The target was a response regulatory domain-containing protein from a bacterial candidate phylum.

Target sequence: MRPGILIIEDDDDAREVLQMSLEAEGQSVRVAANGDDGIALAAASRPDVVFIDLGLPGLDGFEVARRLRALLGTSVRLIALTGHGRTEDREATAAAGFDGHLMKPIGADAIIALLAA

Starting antibody Fv, heavy chain (HC) and light chain (LC), each numbered sequentially: VH: DVQLQESGPGLVKPSQSLSLTCTVTGYSFTGFIRWNWIRQFPGNKLEWMGYIRSTDVETYNPSLKSRISITRDTSKNQFFLQLNSVTTEDTATYYCAINNILKRYWGQGTLVTVSA VL: DIVLTQSPTIMSVSPGEKVTLTCSASSSVDDNAVYWYQQKPGSSPKVWIYSTDSLASGVPARFSGSGSGTSYSLTISSMEAEDAASYFCLQYGHMPQTFGGGTKLELK

A model of the two together, with the target as the first chain:
């Protein structure tokens, strides 16, 4: 069975391209454009891994992660998507309960490789 | 060919600390791994002790929280358990385990007896 | 803590009989975070069923899993001698992760 993937990314082009690329590789992926929609979708689909853009407008990515951890527990992996590597982002992602972080841009092949790593 | 091997003393005296090493071979640590310790008591009851994440954030079983420490050294593909102030009730077979998003891999187990 | 109850502790079953092992949780758990382990003497536990109903690689098709909420089961459609082992359920959706006490399945 392929793991359920949720991507929360506000950039429409990045989100659409990533979804299409992952689906073309046979992955089960859902996407959301903002934190509130992402949280609602996670409640409905209960993904195995969530990638969260930290640069979300409105409800920030750290708060999204905290709410998802409360909602989904520890079975889910939460991965922060960060703009160009900021050291403070790494410490903040650890404190918010993320399992790790990746620097954007992220391709479908990189995500697929991480599922088995 | 992922293999996990526990190592450390098989006999520990009460009130001392139990220290174990898990060595992982055949695995590339490029993902987001949780490194676990689990123990199995006489009578076969299993207890999850805790794990450490790739962010170095630990999560421990509350029953052990004041006594347990899990650490890792990714340069050596190793992670470690320390359990302080042991009693005979800590006699168990100790397993290390790692899990990525898809799979969980278990070590072979090592018996630790706590006895005067 | 979520308490997982497996009863009975020992079950003796004749070859070819249907076996149902149960796991009851003290409160609702996420079925995607429920596993079953098989353990034979002298070996570490092995993942047998993950996410409630998915068979691990190499597990015979006579095994199946089901459940939701507080009630989960592992079924063997026709008992074979190699199925004699201890079976443990695990939940890891709520911290701490907890195991059931296990059922030892014996061939009668």
């Amino acid at each position: 069975m392929r793991p359920g993937i949720l991507i929360i990314e506000d950039d429409d082009d990045a989100r659409e391209v990533l979804q299409m690329s992952l689906e073309a590789e046979g992955q089960s992926v859902r996407v959301a454009a903002n934190g509130d929609d992402g949280i609602a979708l996670a409640a409905a689909s209960r993904p195995d891994v969530v990638f969260i853009d930290l640069g979300l407008p409105g409800l920030d990515g750290f708060e999204v992660a905290r709410r998802l951890r409360a909602l989904l527990g520890t079975s889910v992996r939460l991965i922060a998507l960060t703009g160009h590597g900021r050291t403070e982002d790494r410490e903040a992602t650890a404190a918010a309960g993320f399992d790790g972080h990746l620097m954007k841009p992220i391709g479908a092949d990189a995500i697929i490789a991480l599922l088995a790593a | 060919d992922v293999q996990l091997q526990e190592s450390g003393p098989g006999l520990v005296k009460p009130s001392q600390s139990l220290s174990l090493t898990c060595t992982v071979t055949g695995y590339s640590f490029t993902g987001f791994i949780r490194w676990n310790w689990i123990r199995q008591f006489p009578g076969n009851k299993l207890e999850w002790m805790g794990y450490i994440r790739s962010t170095d954030v630990e999560t421990y079983n509350p029953s052990l929280k004041s006594r347990i420490s899990i650490t890792r050294d990714t340069s050596k593909n190793q992670f470690f358990l320390q359990l302080n102030s042991v009693t005979t009730e800590d006699t168990a077979t100790y397993y290390c385990a790692i899990n990525n998003i898809l799979k969980r891999y278990w070590g072979q187990g090592t018996l630790v007896t706590v006895s005067a | 803590d979520i308490v997982l109850t497996q009863s009975p502790t020992i079950m003796s079953v004749s070859p070819g009989e249907k076996v149902t092992l149960t796991c009851s949780a003290s409160s609702s758990v996420d079925d995607n975070a429920v596993y079953w382990y098989q353990q034979k003497p002298g070996s570490s536990p092995k993942v047998w069923i993950y996410s409630t109903d998915s068979l691990a690689s190499g597990v015979p098709a006579r095994f199946s899993g089901s459940g939701s909420g507080t009630s989960y089961s592992l079924t063997i459609s026709s008992m074979e001698a190699e199925d004699a082992a201890s079976y443990f359920c695990l939940q890891y959706g709520h911290m701490p992760q907890t195991f059931g006490g296990g059922t030892k399945l014996e061939l009668k």

Every structure and every change in binding described here was computed by a model, and none was measured.

## Step 1: HC positions 30 and 32

The edits were HC p.Thr30Leu and HC p.Phe32Glu, both in CDR-H1. HC Thr30 made only slight contact with target Leu114. HC Phe32 packed against target Ile79, Leu102 and Leu114, and its backbone hydrogen-bonded to target Arg77. The pair was predicted to impair binding, and the starting design remained the best design so far. The model reached no trustworthy placement for either new residue. A likely reason is that glutamate brought a negative charge to a spot lined by nonpolar side chains, although the contribution of HC p.Thr30Leu could not be separated.

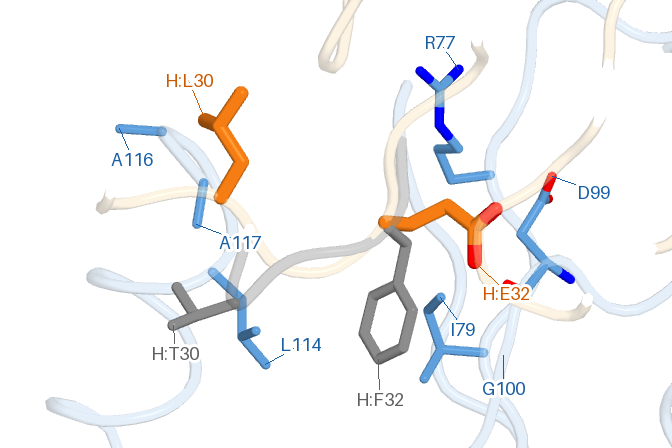
HC p.Thr30Leu and p.Phe32Glu, laid onto the earlier design's pose, with the old side chains in gray, the new ones in orange and target residues including Arg77, Ile79 and Leu114 in blue. The close-ups each come from a single predicted structure, whose polar contacts are dashed; the description keeps to bonds found in a majority of the models.

## Step 2: LC position 95

A single edit, LC p.Met95Leu, was made in CDR-L3, where LC Met95 packed against target Thr74. It was computed to be neutral, leaving binding about the same, and was not carried forward. LC Leu95 packed against the same threonine. This probably reflects how alike the two side chains are, both being nonpolar and of similar size.

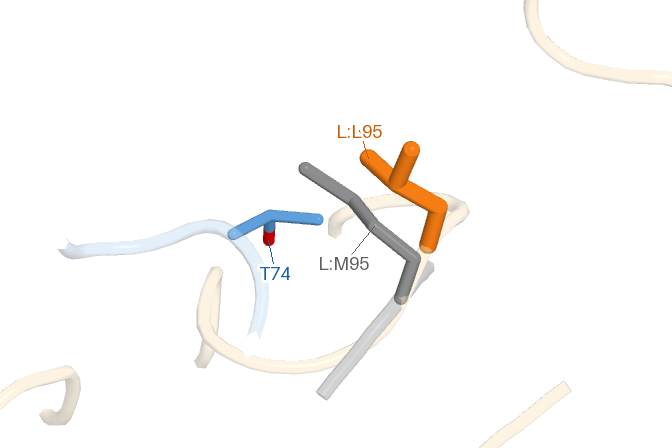
LC p.Met95Leu beside target Thr74.

## Step 3: HC position 55 and LC position 93

This step combined HC p.Thr55Ile in CDR-H2 with LC p.Gly93Arg in CDR-L3. HC Thr55 packed against target Ala94, while LC Gly93 only grazed target Gly73, Thr74 and Ser75. Together the edits came out ahead in the prediction, and both were carried forward. The binder shifted in its computed pose. HC Ile55 now packed against target Asp99, as did HC Phe32, and LC Arg93 lay near target Arg46, a pairing of like charges that would not be expected to help by itself. The larger nonpolar surface of isoleucine may have contributed, but neither edit was tested alone.

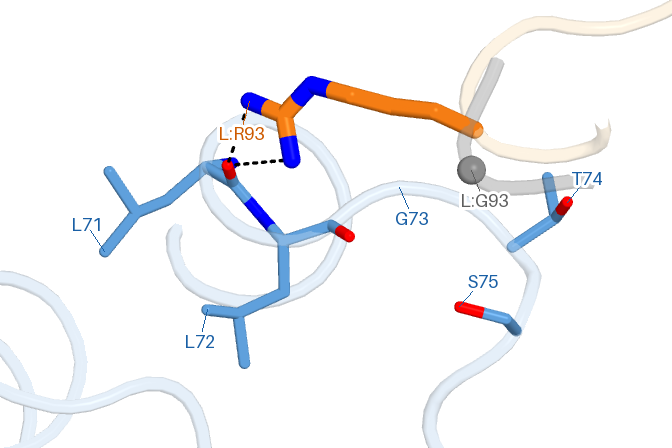
LC p.Gly93Arg with target Leu71, Leu72, Gly73, Thr74 and Ser75.

## Step 4: HC positions 34 and 56

The edits were HC p.Arg34His in CDR-H1 and HC p.Asp56Ala in CDR-H2. HC Arg34 formed a salt bridge with target Asp99, hydrogen-bonded through its side chain to the backbone of target Thr74, and packed against target Arg77, despite lying near the like charges of Arg69 and Arg77. HC Asp56 had no lasting contact with the target. The result was a large predicted loss, and the best design so far was kept. Neither new residue could be placed with confidence. Histidine is shorter than arginine and usually carries less positive charge, so it was probably a poorer partner for Asp99.

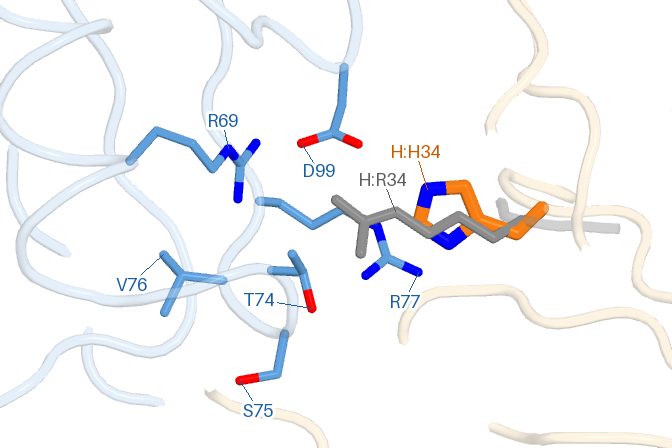
HC p.Arg34His, laid onto the earlier design's pose, near target Arg69, Thr74, Arg77 and Asp99.

## Step 5: HC position 100 and LC position 92

Here HC p.Asn100Gly in CDR-H3 was paired with LC p.Tyr92Asn in CDR-L3. In the best design so far, the side chain of HC Asn100 hydrogen-bonded to the backbone of target Ala116 and packed against that residue, while LC Tyr92 packed against target Ser75. The pair was predicted to improve binding, and both edits were carried forward. HC Gly100 made a backbone hydrogen bond to target Arg77. LC Asn92 hydrogen-bonded to target Thr74 and, backbone to backbone, to target Ser75, which it still packed against. Elsewhere, HC Ile101 gained contact with target Asp48 and LC Arg93 with target Leu72, but HC Phe32 lost Asp99 and HC Leu102 lost Leu115 and Ala116. The small, polar asparagine may have suited the polar Thr74 and Ser75 better than tyrosine did, though the two edits were not separated.

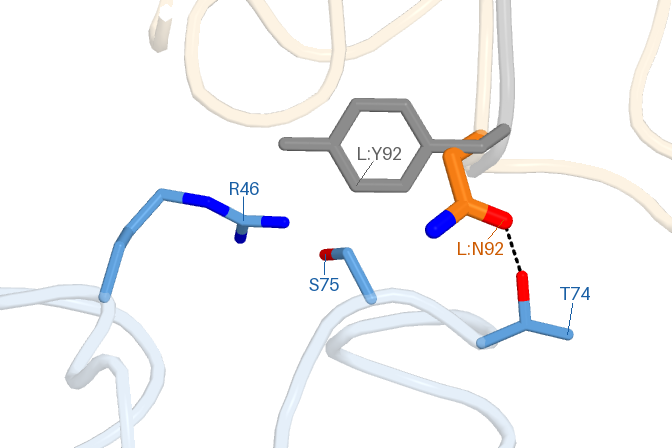
LC p.Tyr92Asn with target Arg46, Thr74 and Ser75.

## Step 6: HC position 32 and LC position 95

The edits were HC p.Phe32Leu and LC p.Met95Arg. HC Phe32 packed against target Ile79, Leu102 and Leu114, and LC Met95 against target Thr74. This combination came out behind in the prediction and was set aside. HC Leu32 kept Ile79 and Leu114 but lost Leu102, whereas LC Arg95 still packed against Thr74. Leucine is nonpolar but smaller than phenylalanine and not aromatic, so it probably filled the site less well. Any share owed to LC p.Met95Arg remained unknown.

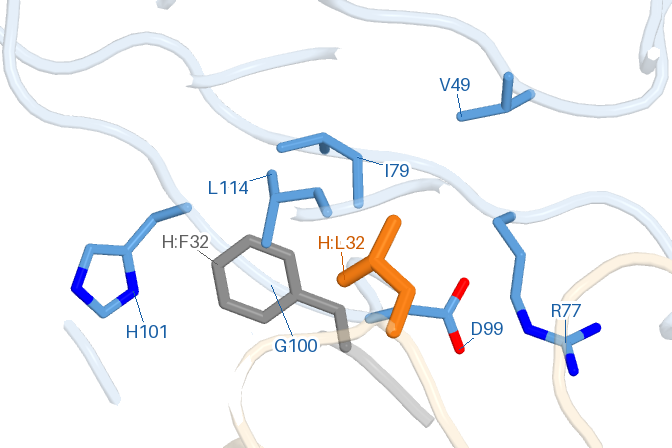
HC p.Phe32Leu among target residues including Ile79, His101 and Leu114.

## Step 7: HC positions 27 and 100

This step joined HC p.Tyr27Thr in CDR-H1 to HC p.Gly100Arg in CDR-H3. HC Tyr27 packed against target Ala117, and the backbone of HC Gly100 hydrogen-bonded to target Arg77. The pair was computed to be strongly unfavorable, so neither edit was kept. No dependable position emerged for either replacement. Arginine added both bulk and a positive charge close to target Arg77, a plausible source of trouble, but the loss of the tyrosine could also have mattered.

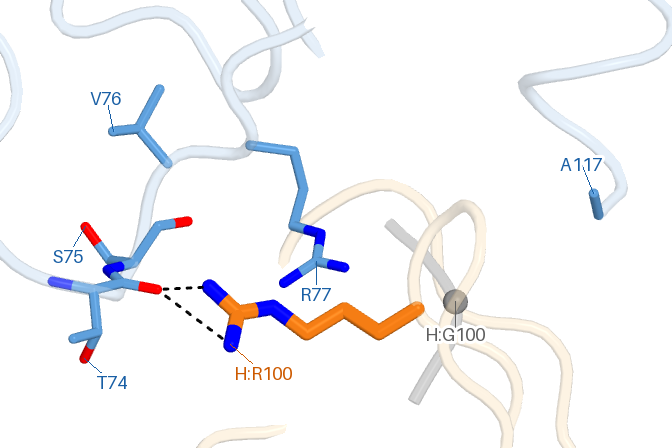
HC p.Gly100Arg near target Thr74, Ser75, Val76, Arg77 and Ala117.

## Step 8: HC positions 32 and 100

HC p.Phe32Arg and HC p.Gly100Val were introduced together. HC Phe32 still packed against target Ile79, Leu102 and Leu114, and HC Gly100 still held its backbone hydrogen bond to target Arg77. A large predicted loss followed, and the best design so far stood. Again the model was unsure where the new residues belonged. Arginine would have put a charge among nonpolar neighbors, which probably cost binding in the prediction; what the valine did could not be told apart.

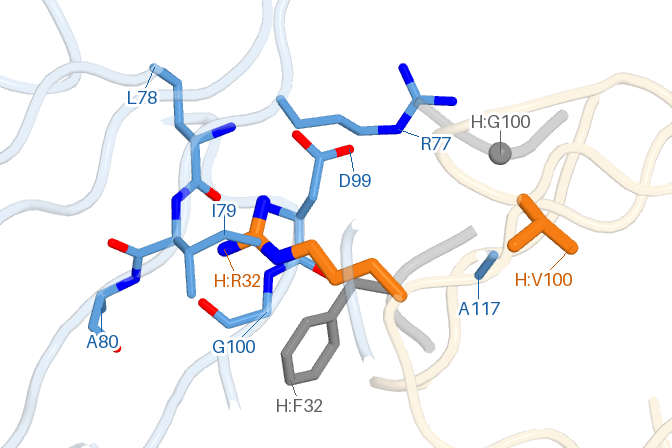
HC p.Phe32Arg and p.Gly100Val, laid onto the earlier design's pose, near target Arg77, Ile79 and Asp99.

## Step 9: LC position 30

LC p.Asp30Asn, in CDR-L1, was the only edit. LC Asp30 formed a salt bridge with target Arg46. The change was predicted to improve binding and was carried forward, and as a lone edit it could be given the credit. LC Asn30 packed against Arg46, and its side chain hydrogen-bonded to the backbone of target Leu72. The neighboring LC Asp31 now formed the salt bridge with Arg46, HC Phe32 gained contact with target His101, and LC Ser51 gained contact with target Arg2. The benefit may have come from keeping a negative charge near Arg46 while adding a polar contact at Leu72.

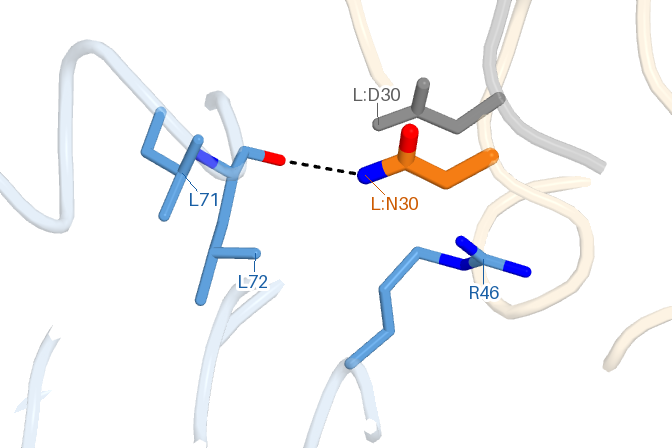
LC p.Asp30Asn with target Arg46, Leu71 and Leu72.

## Step 10: HC position 34 and LC position 54

The edits were HC p.Arg34Val and LC p.Ser54Thr, the latter in CDR-L2. HC Arg34 held its salt bridge with target Asp99, hydrogen-bonded through its side chain to the backbone of target Thr74 and Val76, and packed against target Arg77. LC Ser54 lightly touched target Arg2. The pair was predicted to impair binding severely and was dropped. Neither residue was placed reliably. Valine has no charge to pair with Asp99 and no polar group in its side chain to hydrogen-bond, which probably explains much of the loss, although LC p.Ser54Thr was not tested separately.

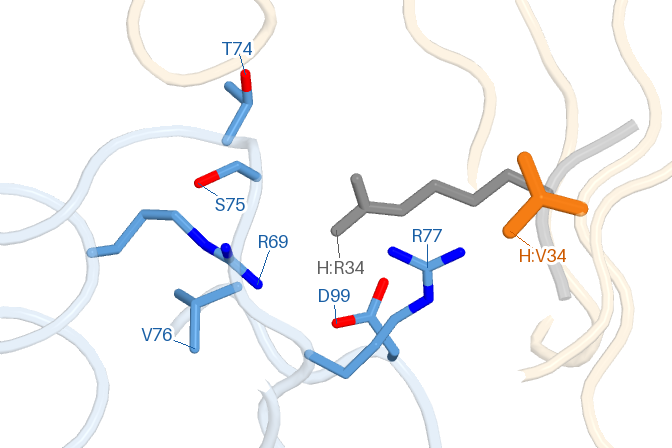
HC p.Arg34Val, laid onto the earlier design's pose, near target Arg69, Thr74, Val76 and Asp99.

## Step 11: HC positions 31 and 53

HC p.Gly31Asn in CDR-H1 was combined with HC p.Arg53Lys in CDR-H2. HC Gly31 was only in marginal contact with target Leu114 and Ala117. HC Arg53 packed against target Asp99 and hydrogen-bonded through its side chain to the backbone of target Phe98, with the like charge of target Arg69 nearby. Taken together, the edits were computed to be favorable, and both were carried forward. HC Lys53 kept all these contacts and added a salt bridge with Asp99, while HC Asn31 had no lasting contact. HC Lys103 gained contact with target Ala117, but LC Arg93 lost a backbone hydrogen bond to target Thr74. The new charge pairing with Asp99 may have helped, but the edits were not isolated.

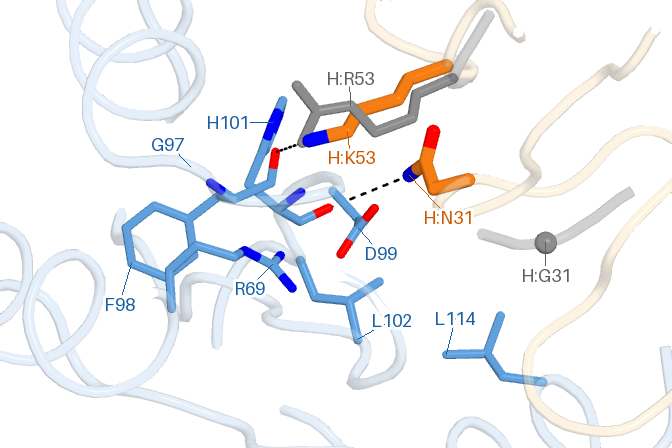
HC p.Gly31Asn and p.Arg53Lys near target residues including Arg69, Phe98 and Asp99.

## Step 12: HC positions 32 and 101

The edits were HC p.Phe32Ala and HC p.Ile101Leu, the second in CDR-H3. HC Phe32 now packed against target Ile79, Gly100, His101, Leu102 and Leu114, with its backbone hydrogen-bonded to target Arg77. HC Ile101 packed against target Val49, Arg77, Leu114 and Leu115. Binding was predicted to be far worse, and the best design so far was retained. HC Ala32 kept no lasting contact. HC Leu101 reached Val49, Phe51 and Leu114, but the backbone hydrogen bonds from HC Asn99 and HC Gly100 to Arg77 disappeared. Alanine was probably too small to fill the space left by phenylalanine.

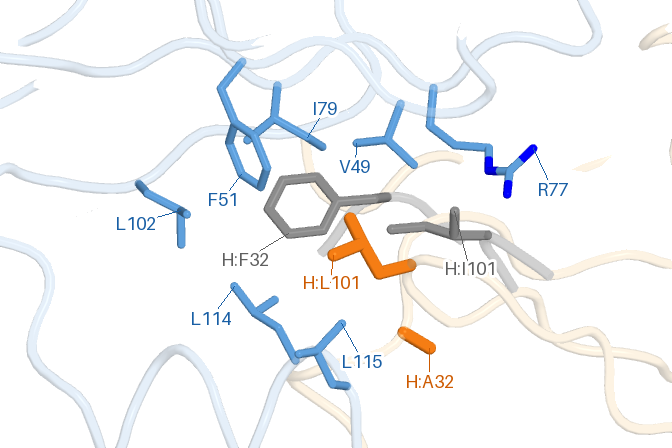
HC p.Phe32Ala and p.Ile101Leu near target Val49, Phe51, Ile79 and Leu114.

## Step 13: HC positions 32 and 34

HC p.Phe32Ile and HC p.Arg34Asn changed two nearby CDR-H1 residues at once. HC Phe32 had the same broad nonpolar packing as before, and HC Arg34 the same salt bridge with target Asp99 and side-chain hydrogen bonds to the backbone of target Thr74 and Val76. The outcome was another large predicted loss, and neither edit was kept. Both new residues lacked a confident position. Asparagine is neutral and could not replace the salt bridge, a probable contributor alongside the loss of the aromatic ring.

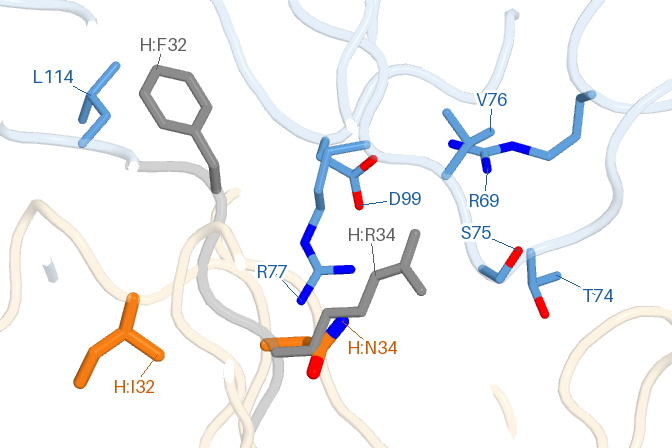
HC p.Phe32Ile and p.Arg34Asn, laid onto the earlier design's pose, near target Thr74, Arg77, Asp99 and Leu114.

## Step 14: HC position 32 and LC position 31

The edits were HC p.Phe32Met and LC p.Asp31Leu. HC Phe32 kept the contacts described in Step 12, and LC Asp31 formed a salt bridge with target Arg46. The combination came out behind in the prediction and was not adopted. HC Met32 packed against only Ile79 and Leu114, and LC Leu31 hardly met Arg46. Leucine, being uncharged, could not pair with Arg46, which may have added to the cost of losing the phenylalanine.

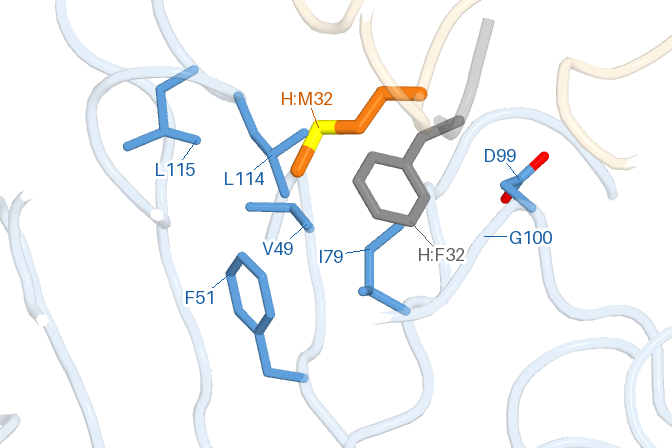
HC p.Phe32Met near target Val49, Ile79, Asp99 and Leu114.

## The best design overall

The best design was the one reached in Step 11. It carried HC p.Gly31Asn, p.Arg53Lys, p.Thr55Ile and p.Asn100Gly, and LC p.Asp30Asn, p.Tyr92Asn and p.Gly93Arg. Its binding was predicted to be far better than that of the starting design.

Final design, heavy and light chains: VH: DVQLQESGPGLVKPSQSLSLTCTVTGYSFTNFIRWNWIRQFPGNKLEWMGYIKSIDVETYNPSLKSRISITRDTSKNQFFLQLNSVTTEDTATYYCAINGILKRYWGQGTLVTVSA VL: DIVLTQSPTIMSVSPGEKVTLTCSASSSVNDNAVYWYQQKPGSSPKVWIYSTDSLASGVPARFSGSGSGTSYSLTISSMEAEDAASYFCLQNRHMPQTFGGGTKLELK

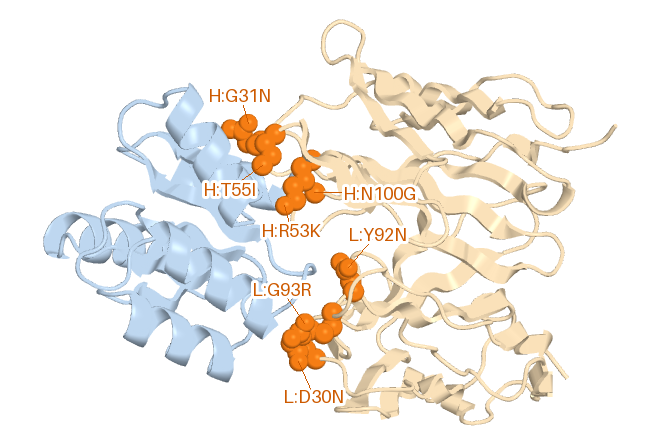
The whole final complex, with the target in pale blue, the binder in pale orange and the side chains that differ from the start as orange spheres.

## What this target wants from a binder

The predictions favored a large aromatic side chain at HC 32, against target Ile79, Leu102 and Leu114. Glutamate, arginine, alanine, leucine, isoleucine and methionine all came out behind there, each time beside another edit, so the pattern was consistent but never isolated. They also favored arginine at HC 34, where it paired with target Asp99. Histidine, valine and asparagine all accompanied large predicted losses, again with partner edits.

A positive side chain suited HC 53, also near Asp99, with lysine possibly better than arginine. A nonpolar residue appeared to suit HC 55, and isoleucine at HC 101 packed well against target Val49 and Leu115. Glycine looked best at HC 100, close to target Arg77, where arginine and valine were best avoided, though both were tried only in pairs.

On the light chain, asparagine at LC 30 had the clearest support, having been tested alone. Aspartate at LC 31 was worth keeping for its salt bridge with target Arg46. Asparagine at LC 92 and arginine at LC 93 belonged to favorable pairs, and LC 95 accepted methionine or leucine about equally. Overall, the predictions favored an aromatic anchor in the nonpolar patch, positive charge facing Asp99 and negative charge facing Arg46, and they warned against losing any of these.